# Side-chain substitutions in a minibinder against the toxin MazF

The target is the toxin MazF from Lactobacillaceae.

Target sequence: MRPMSIYIADIMFDDSIQSKRRPALVVDIYEKYVVVFKITSKYKNKSDNIKQIYYPIKYWKKAGLVKKSYVDVHKTYKVTRGVVFNHPPMGKLELVDVDDLYTFLKNIKKRNK

Starting binder sequence: FLRASELDGITEEEAEEVYREAMRRAAGFDSFVLSMAKGLGEAALDVASLQRRGASEAEIAEVVSWYDTLYQFLDKHLN

Co-folded model of the target and the binder:
Amino acid sequence: MRPMSIYIADIMFDDSIQSKRRPALVVDIYEKYVVVFKITSKYKNKSDNIKQIYYPIKYWKKAGLVKKSYVDVHKTYKVTRGVVFNHPPMGKLELVDVDDLYTFLKNIKKRNK
Amino acid sequence: FLRASELDGITEEEAEEVYREAMRRAAGFDSFVLSMAKGLGEAALDVASLQRRGASEAEIAEVVSWYDTLYQFLDKHLN
């Protein structure tokens, strides 16, 4: 398991007791869990403020995704390594998306200061 | 740290040095850069482990390719 790899993971909703299986981008790896961003293809019906925190993946097909997809960077999620490790990865981001995602994150932090 | 082309025959001790150097150079950067540095060191350790176990060249090449991606990112952003 590597940073910028994409796995299907159970992501808890903000209501805390329910989760949904969806693509997740691995951003940090710890002994017992990984830290991920949620990946979604649902962009059109979001508010303009929410759309500003969705990173549009440029090479989503090469990354293993079946639809135009976005990295939702509004928060991170912790996912148990054992659950994620039981499945092969869908793929990984191409270098250009890794670079552009990092730039996107830095720009969001600047706007929020 | 070592280029991807220099990973052939890497020992576990050499891979641990890559890990330590990557973390040292990433110190003071944000958590994203630190995570990429950690990933680089772990990929180097994985290459050493796979070679010791006699894993296929294809499996090793995949990890080396991933190491190269992380190397390029860090080379761009660590100065």

All structures and effects described here come from computation, not from experiment.

## Helix 3 of the binder

The first variant carries W66Y, in helix 3 of the binder, where Trp66 lies against the target's Arg2, Pro3, Met4 and Lys92. With W66Y, the binder is expected to bind about as tightly as before. Tyr66 still reaches Arg2 and Lys92, but gives up the packing against Pro3 and Met4 and forms a hydrogen bond to the Pro3 backbone. Elsewhere, binder Lys38 and Glu42 meet target Ile29, and Glu42 forms a salt bridge with target Arg81. These gains may offset the smaller ring. The starting design remains the baseline, the best design so far, on which each new variant is built.

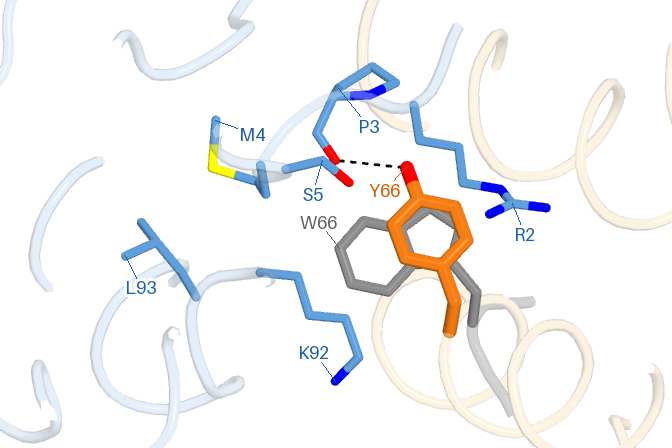
W66Y near target Arg2, Pro3, Met4 and Lys92, with the old side chain in gray, the new one in orange and target residues in blue. In every panel, a dashed line is a polar contact in that particular model; the text follows the consensus of the predictions, so the two can differ.

Further along the helix, Q72L replaces a glutamine that rests on target Leu95. The substitution is predicted to leave the interaction with the target essentially alone. Leu72 rests on the same residue, which suggests that the methylene groups of glutamine already supply what this contact needs. Gln72 is retained.

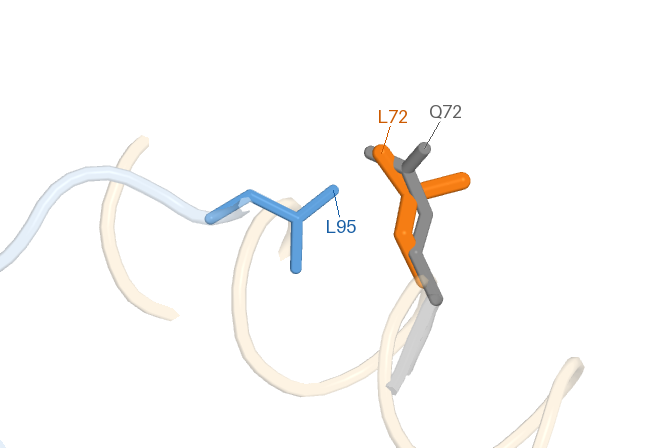
The binder substitution Q72L beside target Leu95.

H77R alters a residue near the end of helix 3, where His77 hydrogen-bonds to target Asp99 and leans on target Tyr102. In the prediction, this change seems to help. Arg77 preserves the contact with Tyr102 and makes a salt bridge with Asp99. Histidine is mostly uncharged at neutral pH, whereas arginine carries a full positive charge and can still lie against an aromatic ring, so it probably suits this pair of neighbors better. The variant becomes the baseline.

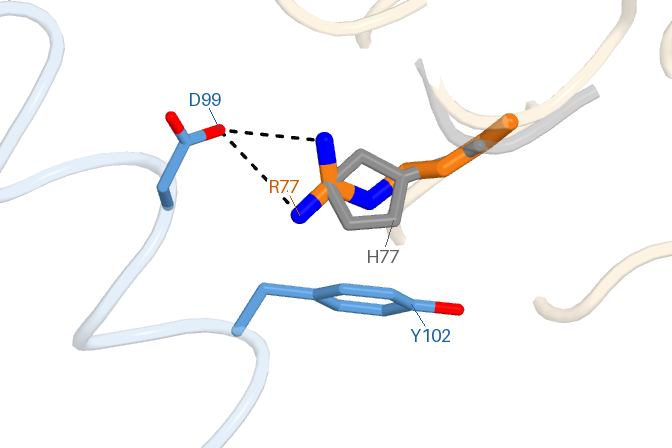
H77R with target Asp99 and Tyr102.

On that baseline, L70Y replaces a helix 3 leucine that only grazes target Pro3. Once L70Y is introduced, the design is predicted to become a tighter binder. Tyr70 lies against Pro3 and hydrogen-bonds to its backbone, plausibly because the longer side chain spans a gap and brings a hydroxyl group with it.

Contacts from the binder's helix 2 shift as well. Phe32 gains target Val98 and Leu101, and Met36 exchanges target Pro3 for Val98, while hydrogen bonds are lost from Ser35 to target Asp28 and from Lys38 to the backbone of target Ile29. Part of the benefit may therefore come from resettled hydrophobic packing. L70Y joins H77R in the baseline.

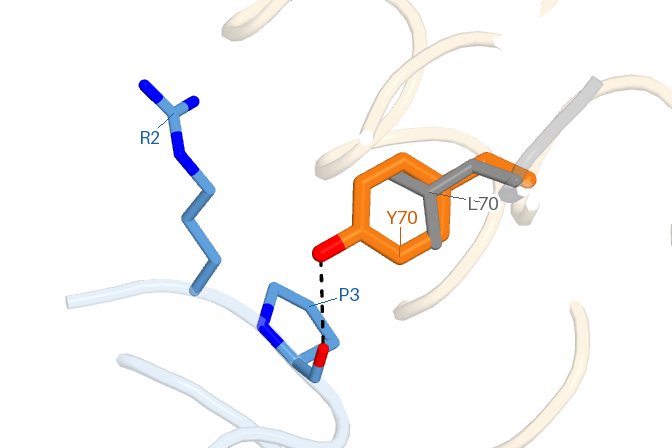
L70Y with target Arg2 and Pro3.

## Around target Met4 and Val98

F73I puts a branched aliphatic side chain in place of the helix 3 phenylalanine that contacts target Val98 and Tyr102. With F73I, the binder is expected to bind less tightly. Ile73 touches target Leu95, Val98 and Asp99 but misses Tyr102. Binder Phe32 also loses target Leu101, and binder Met36 loses Val98.

New contacts do appear: binder Lys76 lies against Asp99, and binder Arg77 hydrogen-bonds to the Asp99 backbone and to target Thr103. They apparently cannot replace an aromatic ring that spans Val98 and Tyr102. The baseline keeps Phe73.

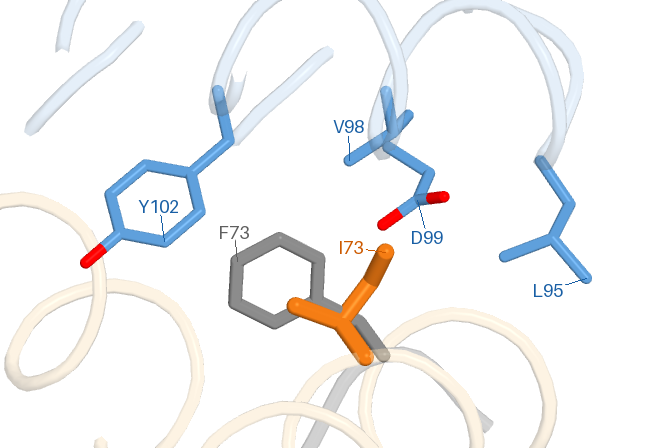
F73I among target Leu95, Val98, Asp99 and Tyr102.

In helix 2, M36A shortens a methionine that sits against target Met4 and Val98. The thing to know about M36A is that it weakens the modelled interaction with the target. Ala36 makes no lasting contact with MazF, and its methyl group probably leaves a space between nonpolar surfaces that methionine fills. The substitution is not carried forward.

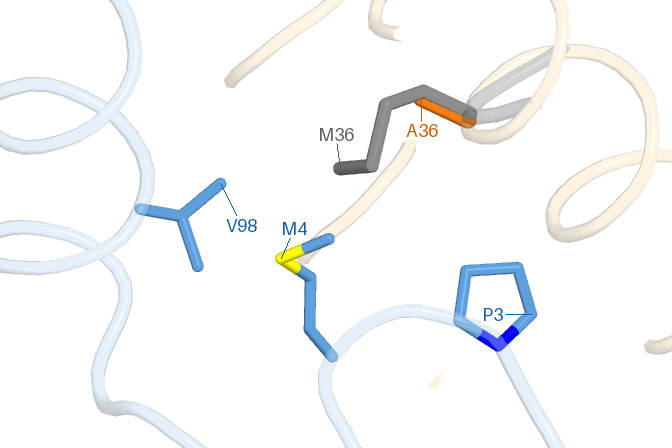
M36A facing target Pro3, Met4 and Val98.

W66Y now recurs on the baseline containing Tyr70 and Arg77, where Trp66 touches target Arg2, Met4, Ser5 and Lys92. The change seems to do little to predicted binding. Tyr66 keeps all of these partners except Met4, and this time forms no hydrogen bond to target Pro3. Binder Lys38 and Glu42 move against target Ile29, with Lys38 also bonding to its backbone. Either aromatic ring appears adequate in both backgrounds, and Trp66 stays.

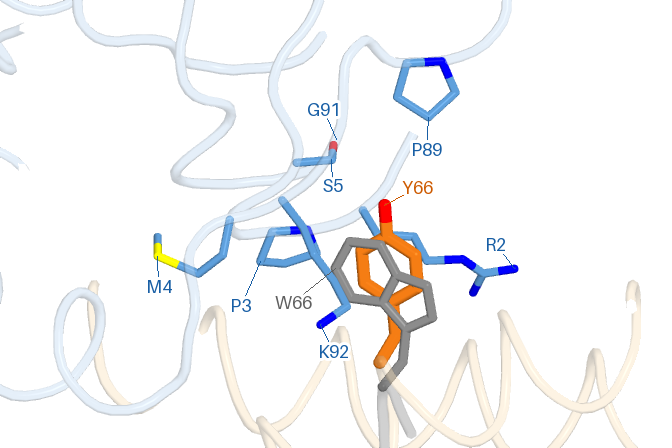
W66Y with target residues including Arg2, Met4, Ser5 and Lys92.

## The polar rim and the binder's outer surface

E12D shortens an acidic side chain in helix 1, where Glu12 has no persistent contact with the target. With the aspartate in place, the design is computed to be neither a tighter nor a weaker binder. Asp12 is equally remote from MazF and carries the same charge, so the interface has little reason to respond. The baseline is unchanged.

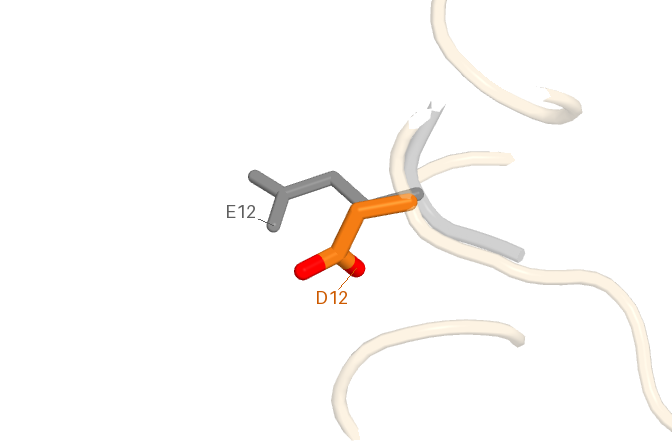
E12D on the binder, with no target residue near enough to be drawn.

K38Y replaces the helix 2 lysine that forms a salt bridge with target Asp28. This variant is expected to bind about as tightly as the baseline. Tyr38 gives up the ion pair and lies against target Ile29, and binder Ser35 loses its packing against Asp28. Salt bridges open to water often contribute only modestly, so the new nonpolar contact may be a fair exchange. Lys38 is retained.

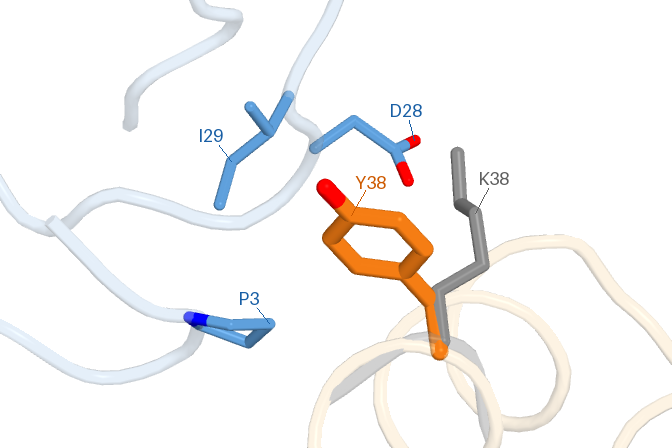
K38Y near target Pro3, Asp28 and Ile29.

S65D introduces a negative charge in helix 3, where Ser65 hydrogen-bonds to target Lys92. Its predicted effect is to leave the strength of the interaction much as it is. Asp65 does form a salt bridge with Lys92, but the attraction may be cancelled by the cost of drawing water away from the charged groups. The baseline keeps the serine.

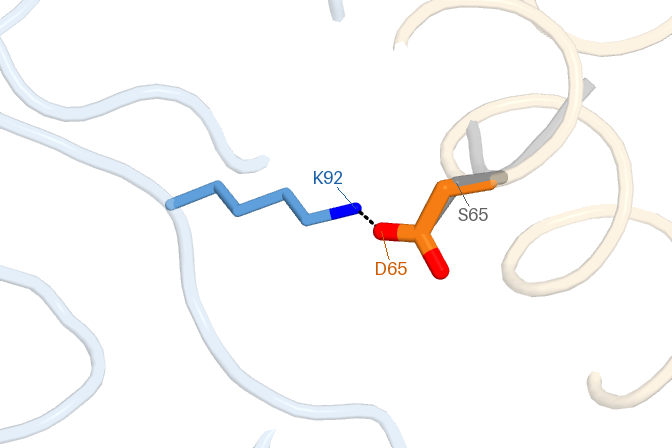
S65D beside target Lys92.

At the adjacent position, V64K exchanges a valine that has no stable target contact for lysine. The V64K change seems to do nothing appreciable to computed binding. Lys64 finds no partner on MazF, presumably because it points away from it. Binder Phe32 loses its contact with target Leu101, which suggests that this loss alone is tolerable. The variant is not adopted.

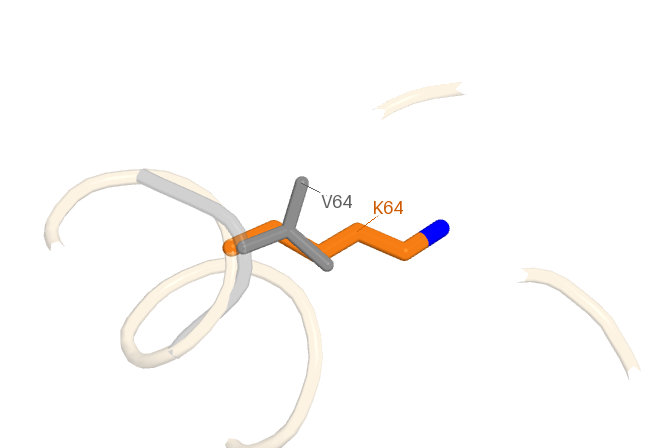
V64K on the binder, with no target residue within drawing range.

## Opposite target Pro3 and Lys92

M36F places an aromatic ring at the helix 2 position where methionine meets target Met4 and Val98. Once M36F is introduced, the design is predicted to become a much weaker binder. Phe36 reaches the same target residues, but the neighboring binder Phe32 loses target Val98 and Leu101 and touches target Val27 instead. The rigid ring probably displaces Phe32 from its seat. Together with the alanine variant, this points to a site that needs filling by a slender, flexible side chain. Met36 remains in the baseline.

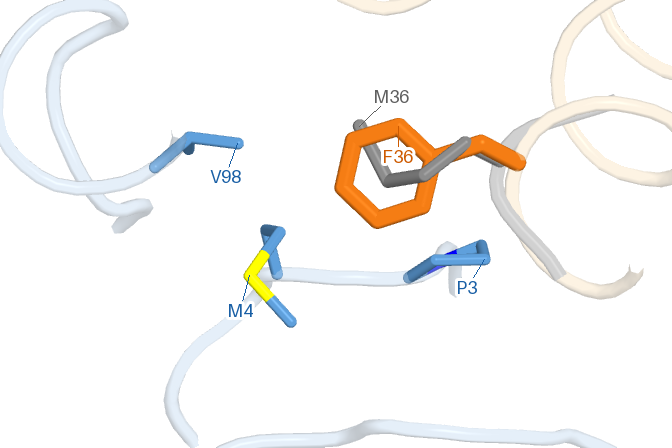
M36F with target Pro3, Met4 and Val98.

S65I puts a nonpolar side chain in place of the serine that hydrogen-bonds to target Lys92. With S65I, the binder is expected to hold the target about as tightly. Ile65 only brushes Lys92, while binder Lys38 regains a hydrogen bond to the backbone of target Ile29. Either the serine's hydrogen bond is worth little or the new one compensates for it. The baseline stands.

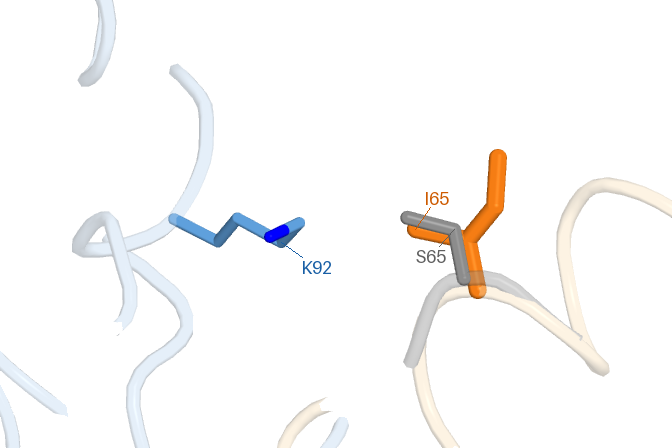
S65I next to target Lys92.

G39F adds a large side chain to helix 2, at a glycine that makes only glancing contact with target Pro3. The substitution greatly weakens the predicted interaction. Phe39 lies against target Pro3 and Ile29, and binder Ser35 recovers its hydrogen bond to target Asp28. However, binder Phe32 loses target Val98 and Leu101, and binder Met36 also loses Val98. The ring likely acts as a wedge, making contacts of its own while levering helix 2 away from the hydrophobic surface. Gly39 is kept.

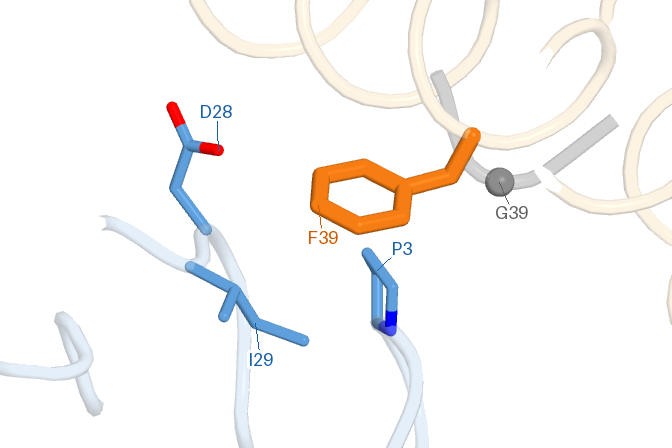
G39F facing target Pro3, Asp28 and Ile29.

S65W replaces the binder's Ser65, the hydrogen-bond partner of target Lys92, with tryptophan. This change seems to make little difference to modelled binding. Trp65 lies along Lys92, which now hydrogen-bonds to binder Thr69. Since serine, aspartate, isoleucine and tryptophan all fare alike, position 65 probably occupies an open edge where the flexible lysine can adjust to its neighbor. The baseline is unchanged.

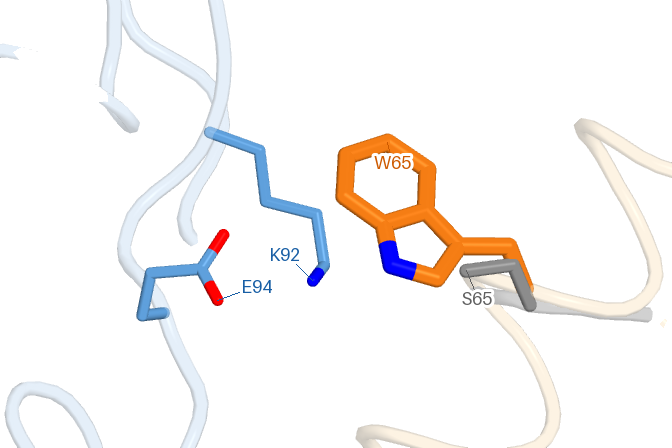
S65W with target Lys92 and Glu94.

## The Tyr102 contact and the binder's helix 1

F73D puts a short acidic side chain where binder Phe73 rests on target Val98 and Tyr102. Once it is introduced, the design is computed to be a far weaker binder. The variant cannot be placed on the target with confidence, so its contacts offer no explanation. A reasonable inference is that aspartate removes the aromatic packing, as isoleucine does, and also brings a negative charge onto a nonpolar surface near target Asp99. Phe73 stays.

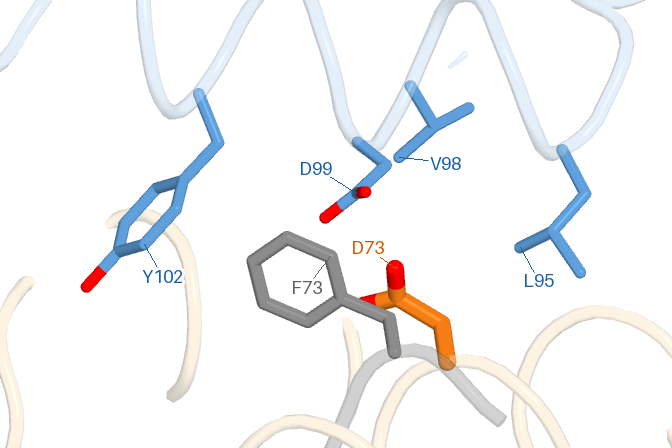
F73D with target Leu95, Val98, Asp99 and Tyr102.

E14Q removes a charge from helix 1, where Glu14 makes no sustained contact with MazF. With E14Q, the binder is expected to bind about as tightly as the baseline. Gln14 does not engage the target either, which probably accounts for the indifference. The substitution is not carried forward.

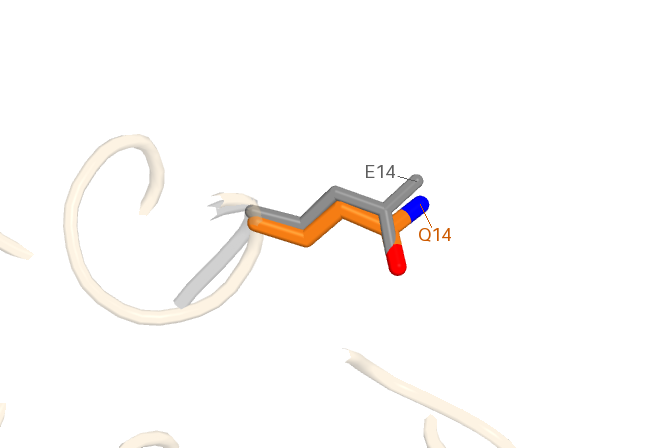
E14Q on the binder, with no target residue close enough to appear.

## The interface as a whole

The best design carries H77R and L70Y. It is predicted to bind far better than the starting design, and its interface is modelled with confidence.

Final binder sequence: FLRASELDGITEEEAEEVYREAMRRAAGFDSFVLSMAKGLGEAALDVASLQRRGASEAEIAEVVSWYDTYYQFLDKRLN

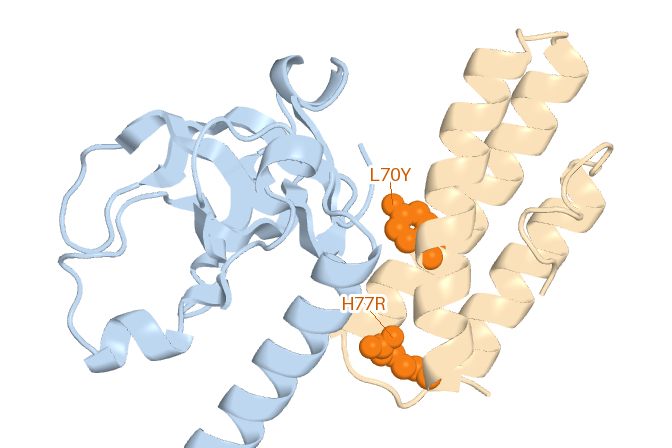
The whole final complex, with the target in pale blue, the binder in pale orange and the substituted side chains Tyr70 and Arg77 as orange spheres.

The predictions favor a binder that fits closely over the target's hydrophobic surface of Met4, Val98, Leu101, Tyr102 and Leu105. Binder Phe32, Met36 and Phe73 supply most of that cover, with Asp30 and Val33 also meeting Tyr102, although positions 30, 32 and 33 are untested. Among the residues tried, position 36 does best with flexible methionine, position 73 with an aromatic ring, and position 39 with glycine, which seems to let helix 2 sit close.

Around this center, the predictions favor a tyrosine at binder position 70, able to pack against target Pro3 and bond to its backbone, and an arginine at 77, able to pair with target Asp99 while touching Tyr102. Position 66 accepts tryptophan or tyrosine. The substitutions tried at rim positions 38, 65 and 72, and at positions 12, 14 and 64 away from the target, make little predicted difference.

The changes to avoid are shrinking or stiffening Met36, replacing the ring of Phe73 with a branched or acidic side chain, and adding a bulky ring at Gly39. In these models, a new contact at the edge does not repay disturbed packing at the center.